User: The target is a methyl-accepting chemotaxis protein from Pseudomonas viridiflava.

Target sequence: DADHSAQQGSTVMQSTIQTITAMSGEIANTAEVIRRLETDSGRIGKVLEVIRGIADQTNLLALNAAIEAARAGEAGRGFAVVADEVRTLAQRTAQSTAEIHQIIDTVQTGALNAVKAIENGQNRSEAGVQQVTEA

Starting binder: SEADRFDALMRRFAELDDPEERLEALEEASQSLEFEETLDADGIDDPGDRENYRQLIEIGIIALREKVRRRNQ

Backbone model:
Amino acid sequence: DADHSAQQGSTVMQSTIQTITAMSGEIANTAEVIRRLETDSGRIGKVLEVIRGIADQTNLLALNAAIEAARAGEAGRGFAVVADEVRTLAQRTAQSTAEIHQIIDTVQTGALNAVKAIENGQNRSEAGVQQVTEA
Amino acid sequence: SEADRFDALMRRFAELDDPEERLEALEEASQSLEFEETLDADGIDDPGDRENYRQLIEIGIIALREKVRRRNQ
Repeated sequence: DADHSAQQGSTVMQSTIQTITAMSGEIANTAEVIRRLETDSGRIGKVLEVIRGIADQTNLLALNAAIEAARAGEAGRGFAVVADEVRTLAQRTAQSTAEIHQIIDTVQTGALNAVKAIENGQNRSEAGVQQVTEA
Repeated sequence: SEADRFDALMRRFAELDDPEERLEALEEASQSLEFEETLDADGIDDPGDRENYRQLIEIGIIALREKVRRRNQ
């Protein structure tokens, strides 16, 4: 009868609200994890700038050593060859840090977009629960 | 003299092409007690310049080890 159907409907509605509320809590936890990811990615970016600076300084060390190799007597040709190897390593290091920086930029953009999508979903979820409650 | 030995090792190092042979020669030169005497004989007296040469050899060994590692992969 109508009273039995109304009670079943109320029970399903209450269960639905509880499920949505629990899902909202889990989504909030996920958003916090993503915000920490964004923060950690920024910290990695700062470390990459330090590594790039070290690579630049290493490159200059090698250049200076190559210029001064003629003053090193018989060892001068050996120092020049070492300088070439060090310069190559420094340049590869700088390139690798640039590639990692691109990856970090992509991660940060993705994290930002994910947080925005989650916040929008949370707002719509709250609005939906409110509409049900007011009915 | 002891400085002549380091010079000879570095000259041999410069003539090698194989990264493993280069690494071995540079490691031998870096272990030479004559390194500071060679810098003295070459008139490299500025403490900053001397440290730069030390760092160059150390970093060069690292670069050659990496080169050998990549070849052996």

Expert: The structures and binding effects discussed here may be plausible, but all are computed, not measured.

User: What does D49V, in the binder's fourth helix, do?

Expert: Predicted affinity is essentially unchanged. D49 has no consistent partner, while valine rests against target E68. Binder Y53 gains contacts too, but the first helix loses its hold on target E74 and A75, so gains and losses may cancel. The starting design remains the reference, the design each mutant is built on and compared with.

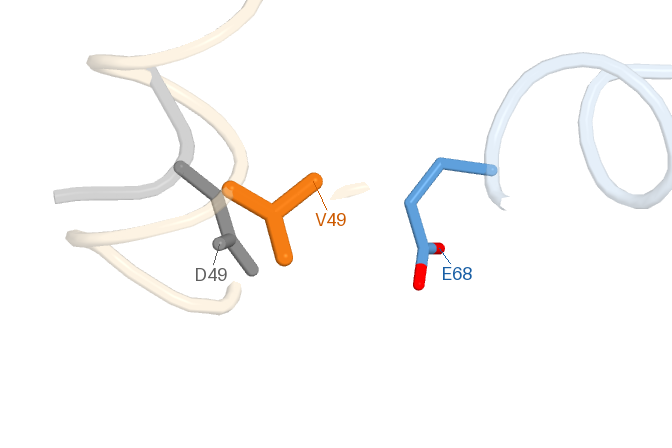
D49V near target E68, with the old side chain gray, the new one orange and target residues blue. Only one of the repeated predictions is pictured each time, with dashes for its possible hydrogen bonds; some don't hold up in repeat predictions, and the text doesn't count them.

User: What about L64P, in the same helix?

Expert: This mutant is predicted to bind far more weakly. L64 lies against target E85, and with proline there is no reliable bound arrangement. Proline lacks a backbone amide hydrogen, so it probably distorts the helix as well as removing the leucine contact.

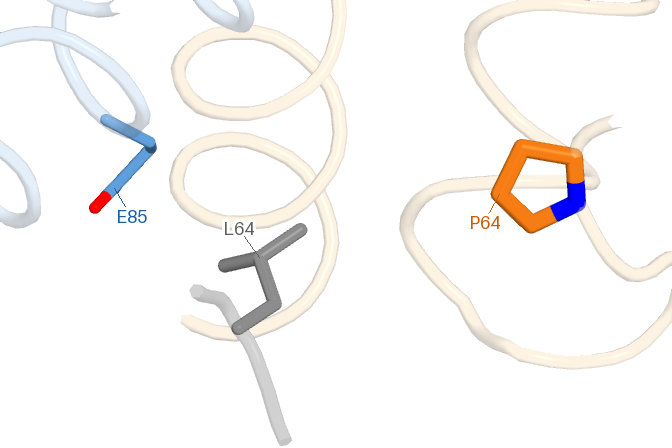
L64P laid onto the reference pose, beside target E85.

User: And E66Y?

Expert: It underperforms in silico. E66 only grazes target R92, and the mutant's placement is uncertain. Losing a negative charge near that arginine may matter, as may the ring's bulk.

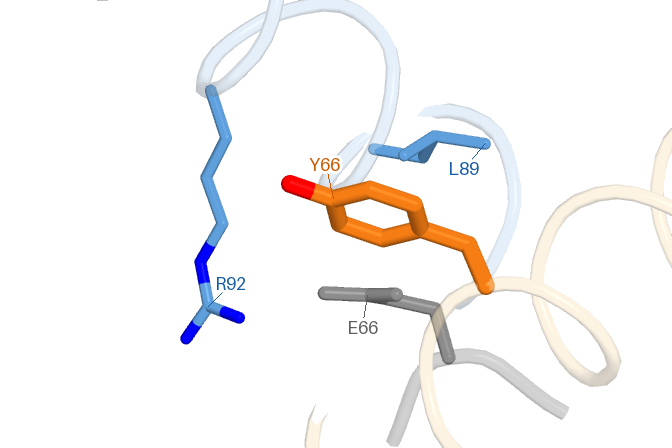
E66Y with target L89 and R92.

User: How does E15W fare, in the first helix?

Expert: Predicted affinity is lower. E15 forms a salt bridge with target R77, which neutral tryptophan cannot replace. That is a plausible cause, though the mutant's pose is too uncertain to confirm it.

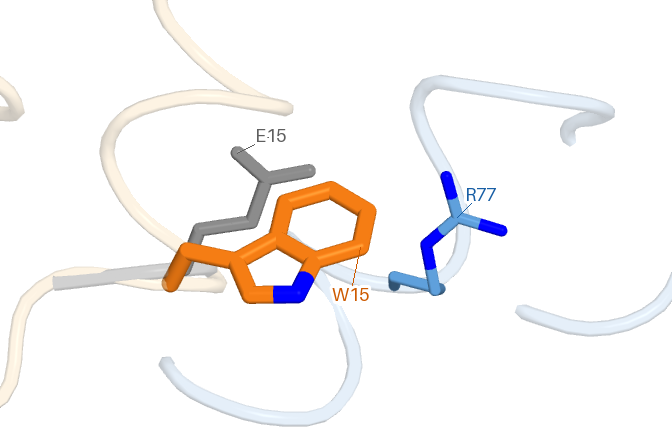
E15W with target R77.

User: What happens with I44F, in the loop before the fourth helix?

Expert: It is predicted to bind more tightly and becomes the reference. Neither side chain touches the target consistently, so direct contacts don't explain the gain. Elsewhere, binder I57 picks up target V82, while the first helix lets go of target E74 and A75. The ring may help indirectly by settling the loop.

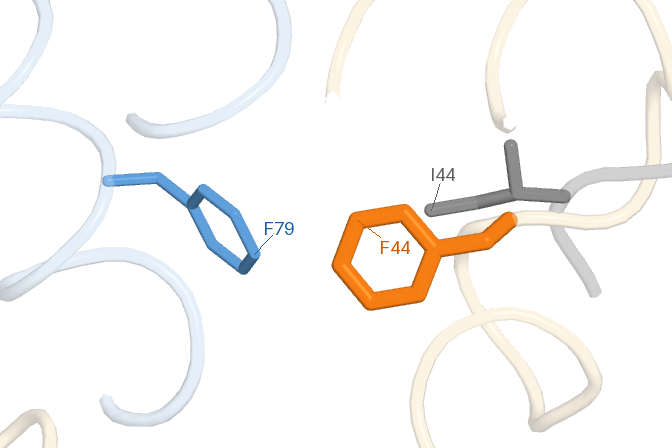
I44F with target F79.

User: What does A63V do, back in the fourth helix?

Expert: The mutant scores far below the reference. A63 sits against target E85 and L89, and the valine version finds no dependable pose. The helices probably approach too closely here for a branched side chain, and valine also favors helix formation less than alanine does.

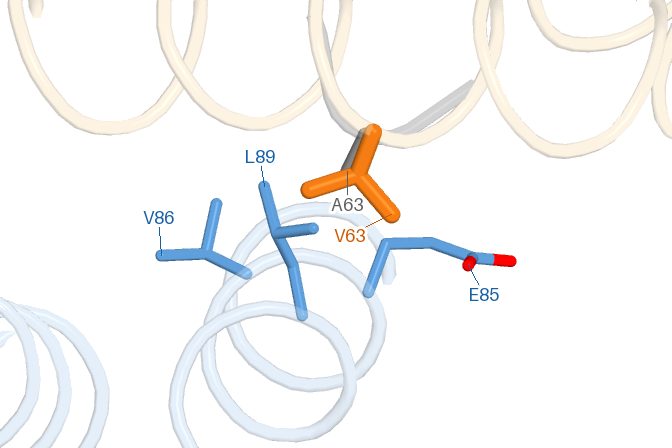
A63V laid onto the reference pose, with target E85, V86 and L89.

User: And L64N?

Expert: It is predicted to bind much worse. Leucine's contact with target E85 gives way to an uncertain complex. Asparagine is polar and, like proline, a poor helix former, so both results suggest a need for a nonpolar, helix-friendly residue.

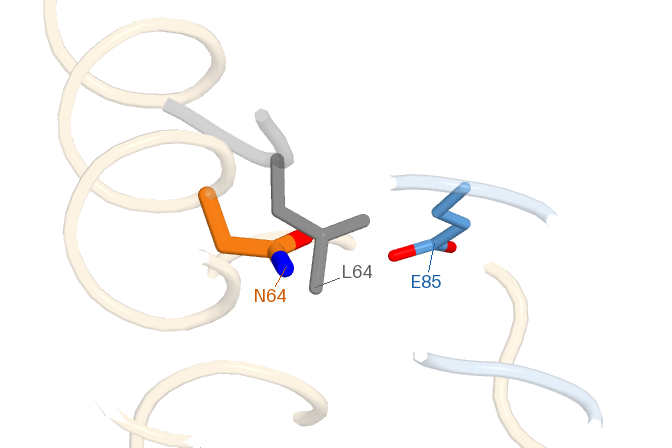
L64N with target E85.

User: What about L56A?

Expert: Predicted affinity falls sharply. L56 nestles among target A65, V82, A83 and V86, and the alanine mutant cannot be placed with confidence. A methyl group probably leaves this hydrophobic patch largely unfilled.

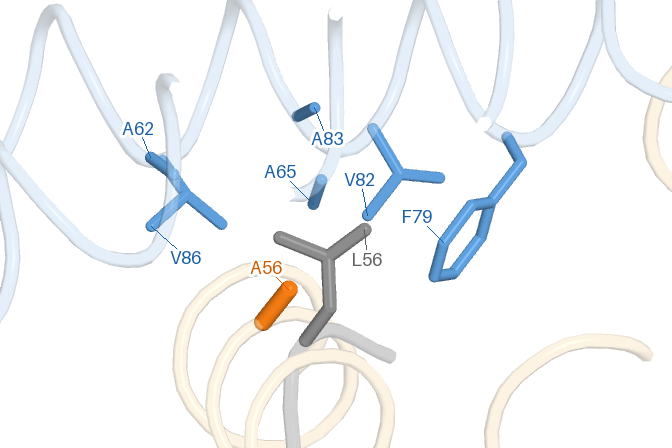
L56A with target A62, A65, F79, V82, A83 and V86.

User: How does F13V fare, in the first helix?

Expert: It outperforms the reference in silico and is carried forward alongside I44F. Phenylalanine presses against target G78, V81 and V82, which valine merely brushes. Binder A14 now meets target R77 and binder R22 meets target V81, although binder I57 loses target V82. The smaller side chain may let its neighbors settle closer.

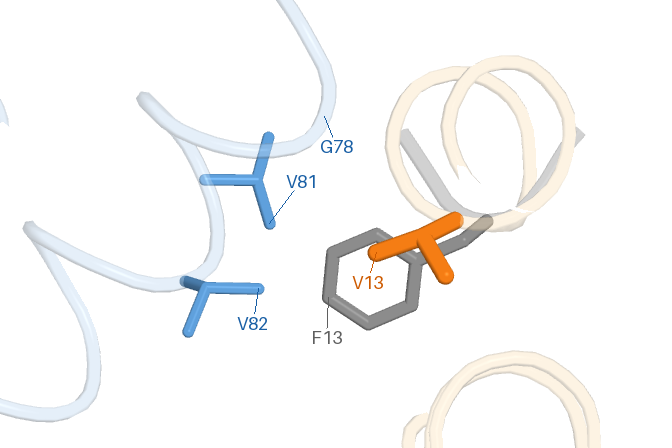
F13V with target G78, V81 and V82.

User: What does L26F do, in the second helix?

Expert: This one is predicted to bind more weakly. Leucine touches target V82, while phenylalanine reaches target F79 as well, and new contacts appear elsewhere, including a salt bridge from binder R11 to target E74. These gains don't account for the decline; the ring may strain the packing around it.

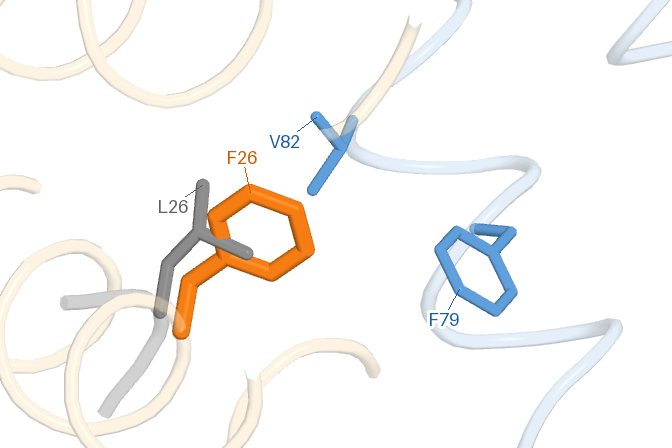
L26F with target F79 and V82.

User: And Y53M, in the fourth helix?

Expert: Predicted affinity is higher, making this mutant the new reference. Tyrosine leans on target F79, whereas methionine spans target A65, E68 and F79. Binder D42 also gains target A75, and binder F44 and D49 reach target E68. A flexible, nonpolar chain seems to follow this surface better than a rigid ring.

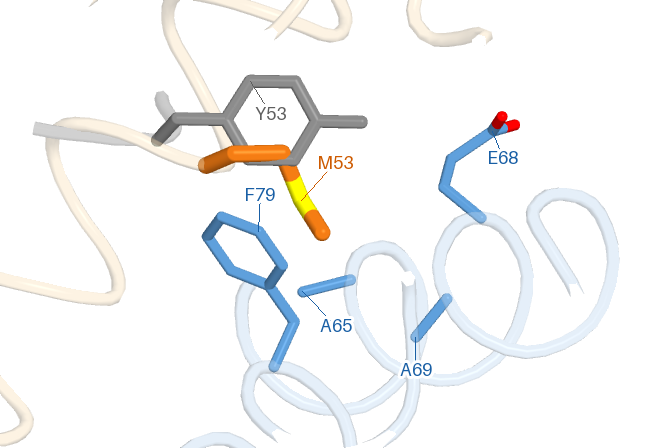
Y53M with target A65, E68, A69 and F79.

User: What happens with M53Q?

Expert: It scores far below the reference. Glutamine keeps target F79 but loses target A65 and E68, and binder L39, D42 and F44 shed contacts too. Since the two side chains are similar in length, the likely problem is a polar amide on a largely hydrophobic surface.

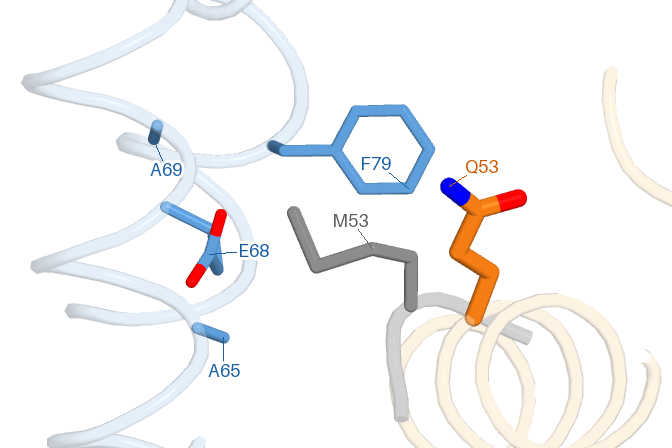
M53Q with target A65, E68, A69 and F79.

User: What about I57V, a helical turn along?

Expert: Predicted binding is about the same, so the reference stays. Both side chains touch target F79, and binder V13 gains target G78. Isoleucine's extra carbon appears dispensable.

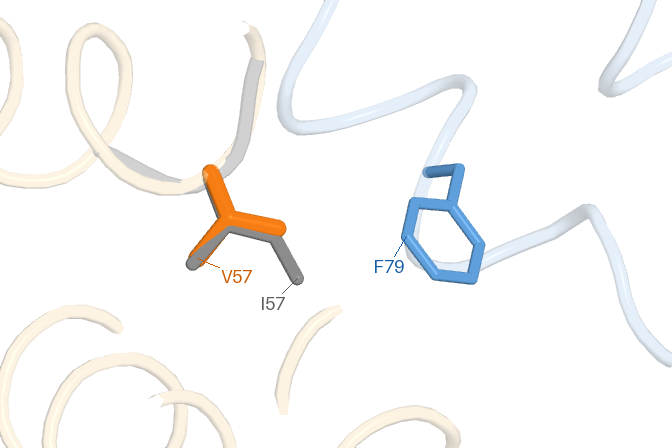
I57V with target F79.

User: How does A14Q fare, in the first helix?

Expert: It scores level with the reference and is not kept. Glutamine lies against target R77 just as alanine does, suggesting room for a longer polar chain but no benefit from it.

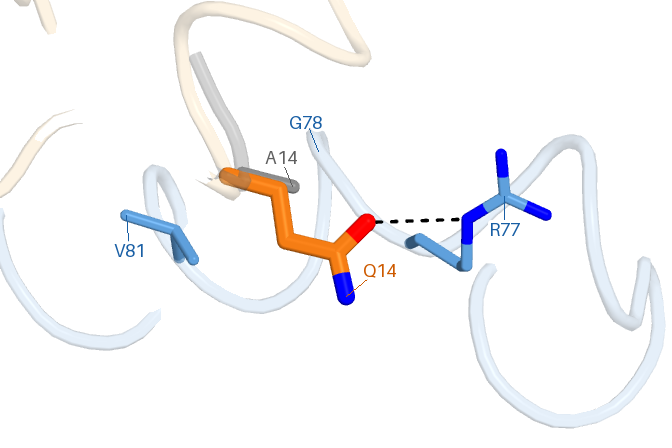
A14Q with target R77, G78 and V81.

User: And F6I?

Expert: Predicted affinity hardly moves, and the reference keeps F6. Isoleucine gives up the ring's contact with target F79, which binder L56 also loses. Meanwhile binder F35 reaches target F79 and binder I57 reaches target V82, possibly compensating.

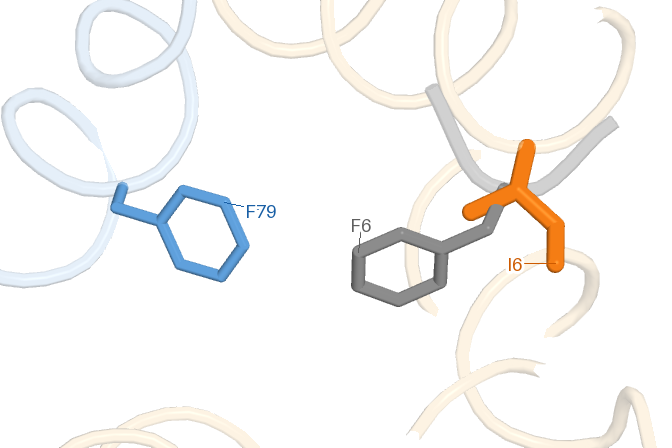
F6I with target F79.

User: What does R22A do, in the second helix?

Expert: It is predicted to bind far worse. R22 lies along target V81 and forms a salt bridge with target E85; with alanine, no convincing complex emerges. Both reach and charge disappear, so their separate contributions are unknown.

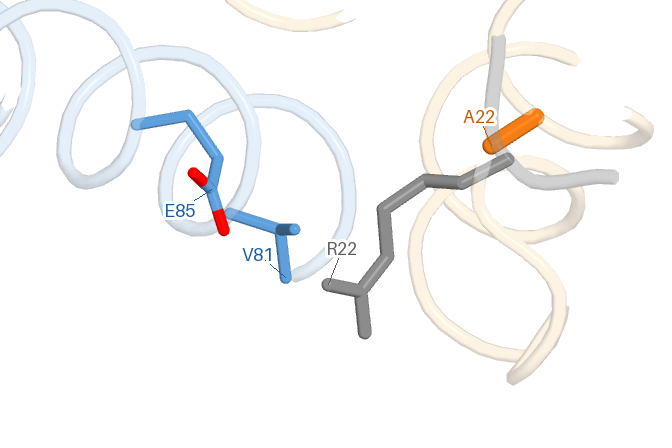
R22A with target V81 and E85.

User: What about I59L, in the fourth helix?

Expert: The mutant performs comparably in silico, leaving the reference unchanged. Leucine keeps the contact with target V86 and trades target T58 for L61. Either hydrophobic shape seems to serve.

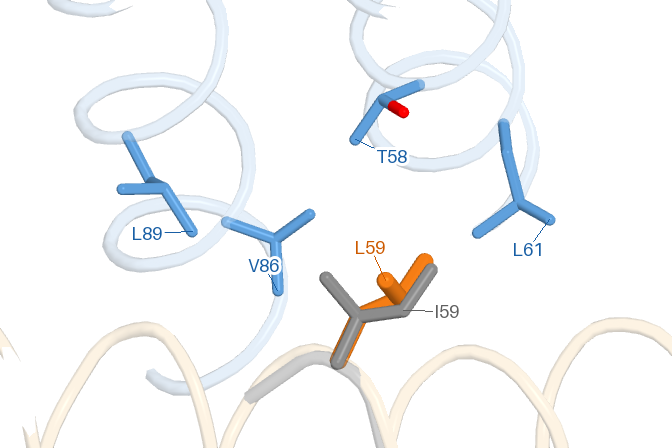
I59L with target T58, L61, V86 and L89.

User: And E66D?

Expert: Predicted affinity is similar, so E66 stays. In the current reference it forms a salt bridge with target R92, which aspartate preserves. Taken with the tyrosine result, this suggests that an acidic group matters more than its exact reach.

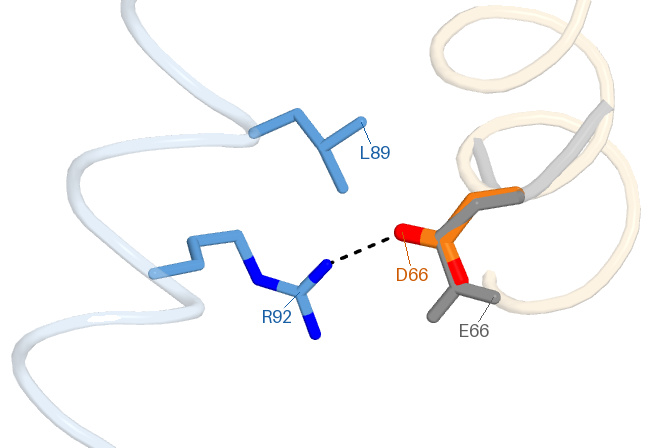
E66D with target L89 and R92.

User: Which design is best overall?

Expert: The one carrying F13V, I44F and Y53M. It is predicted to bind far better than the starting design, with a confidently modelled interface.

Final binder: SEADRFDALMRRVAELDDPEERLEALEEASQSLEFEETLDADGFDDPGDRENMRQLIEIGIIALREKVRRRNQ

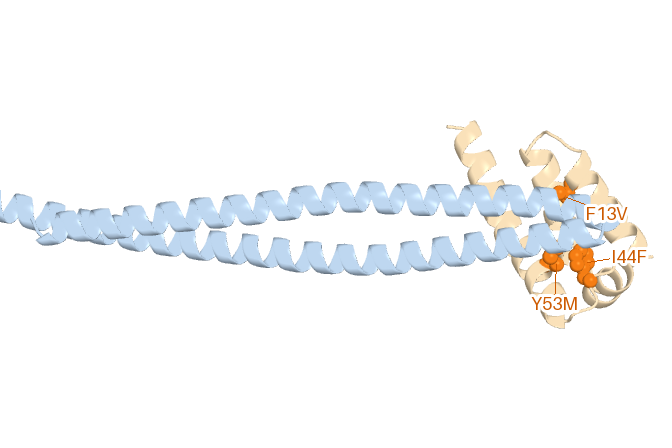
The final complex, with the target pale blue, the binder pale orange and side chains that differ from the start as orange spheres.

User: What does this target want from a binder?

Expert: The predictions favor a helix laid along the target's hydrophobic surface around A65, F79, V82 and V86. On the binder, that means leucine at 56, flexible nonpolar methionine at 53, small alanine at 63 and helix-friendly leucine at 64. Around this core, they favor valine over phenylalanine at 13, leucine over phenylalanine at 26, and phenylalanine at loop position 44, which in the final design touches target E68, A72 and F79.

Complementary charges flank the core: binder R22 and K67 pair with target E85, though K67 is untested, and an acid at binder 66 pairs with target R92. Binder positions 6, 14, 49, 57 and 59 tolerate the replacements tried.

The predictions argue against shrinking binder L56 or R22, enlarging A63, putting glutamine at 53, placing proline or asparagine at 64, or exchanging E15 or E66 for large aromatics. Fit appears to count for more than added contact.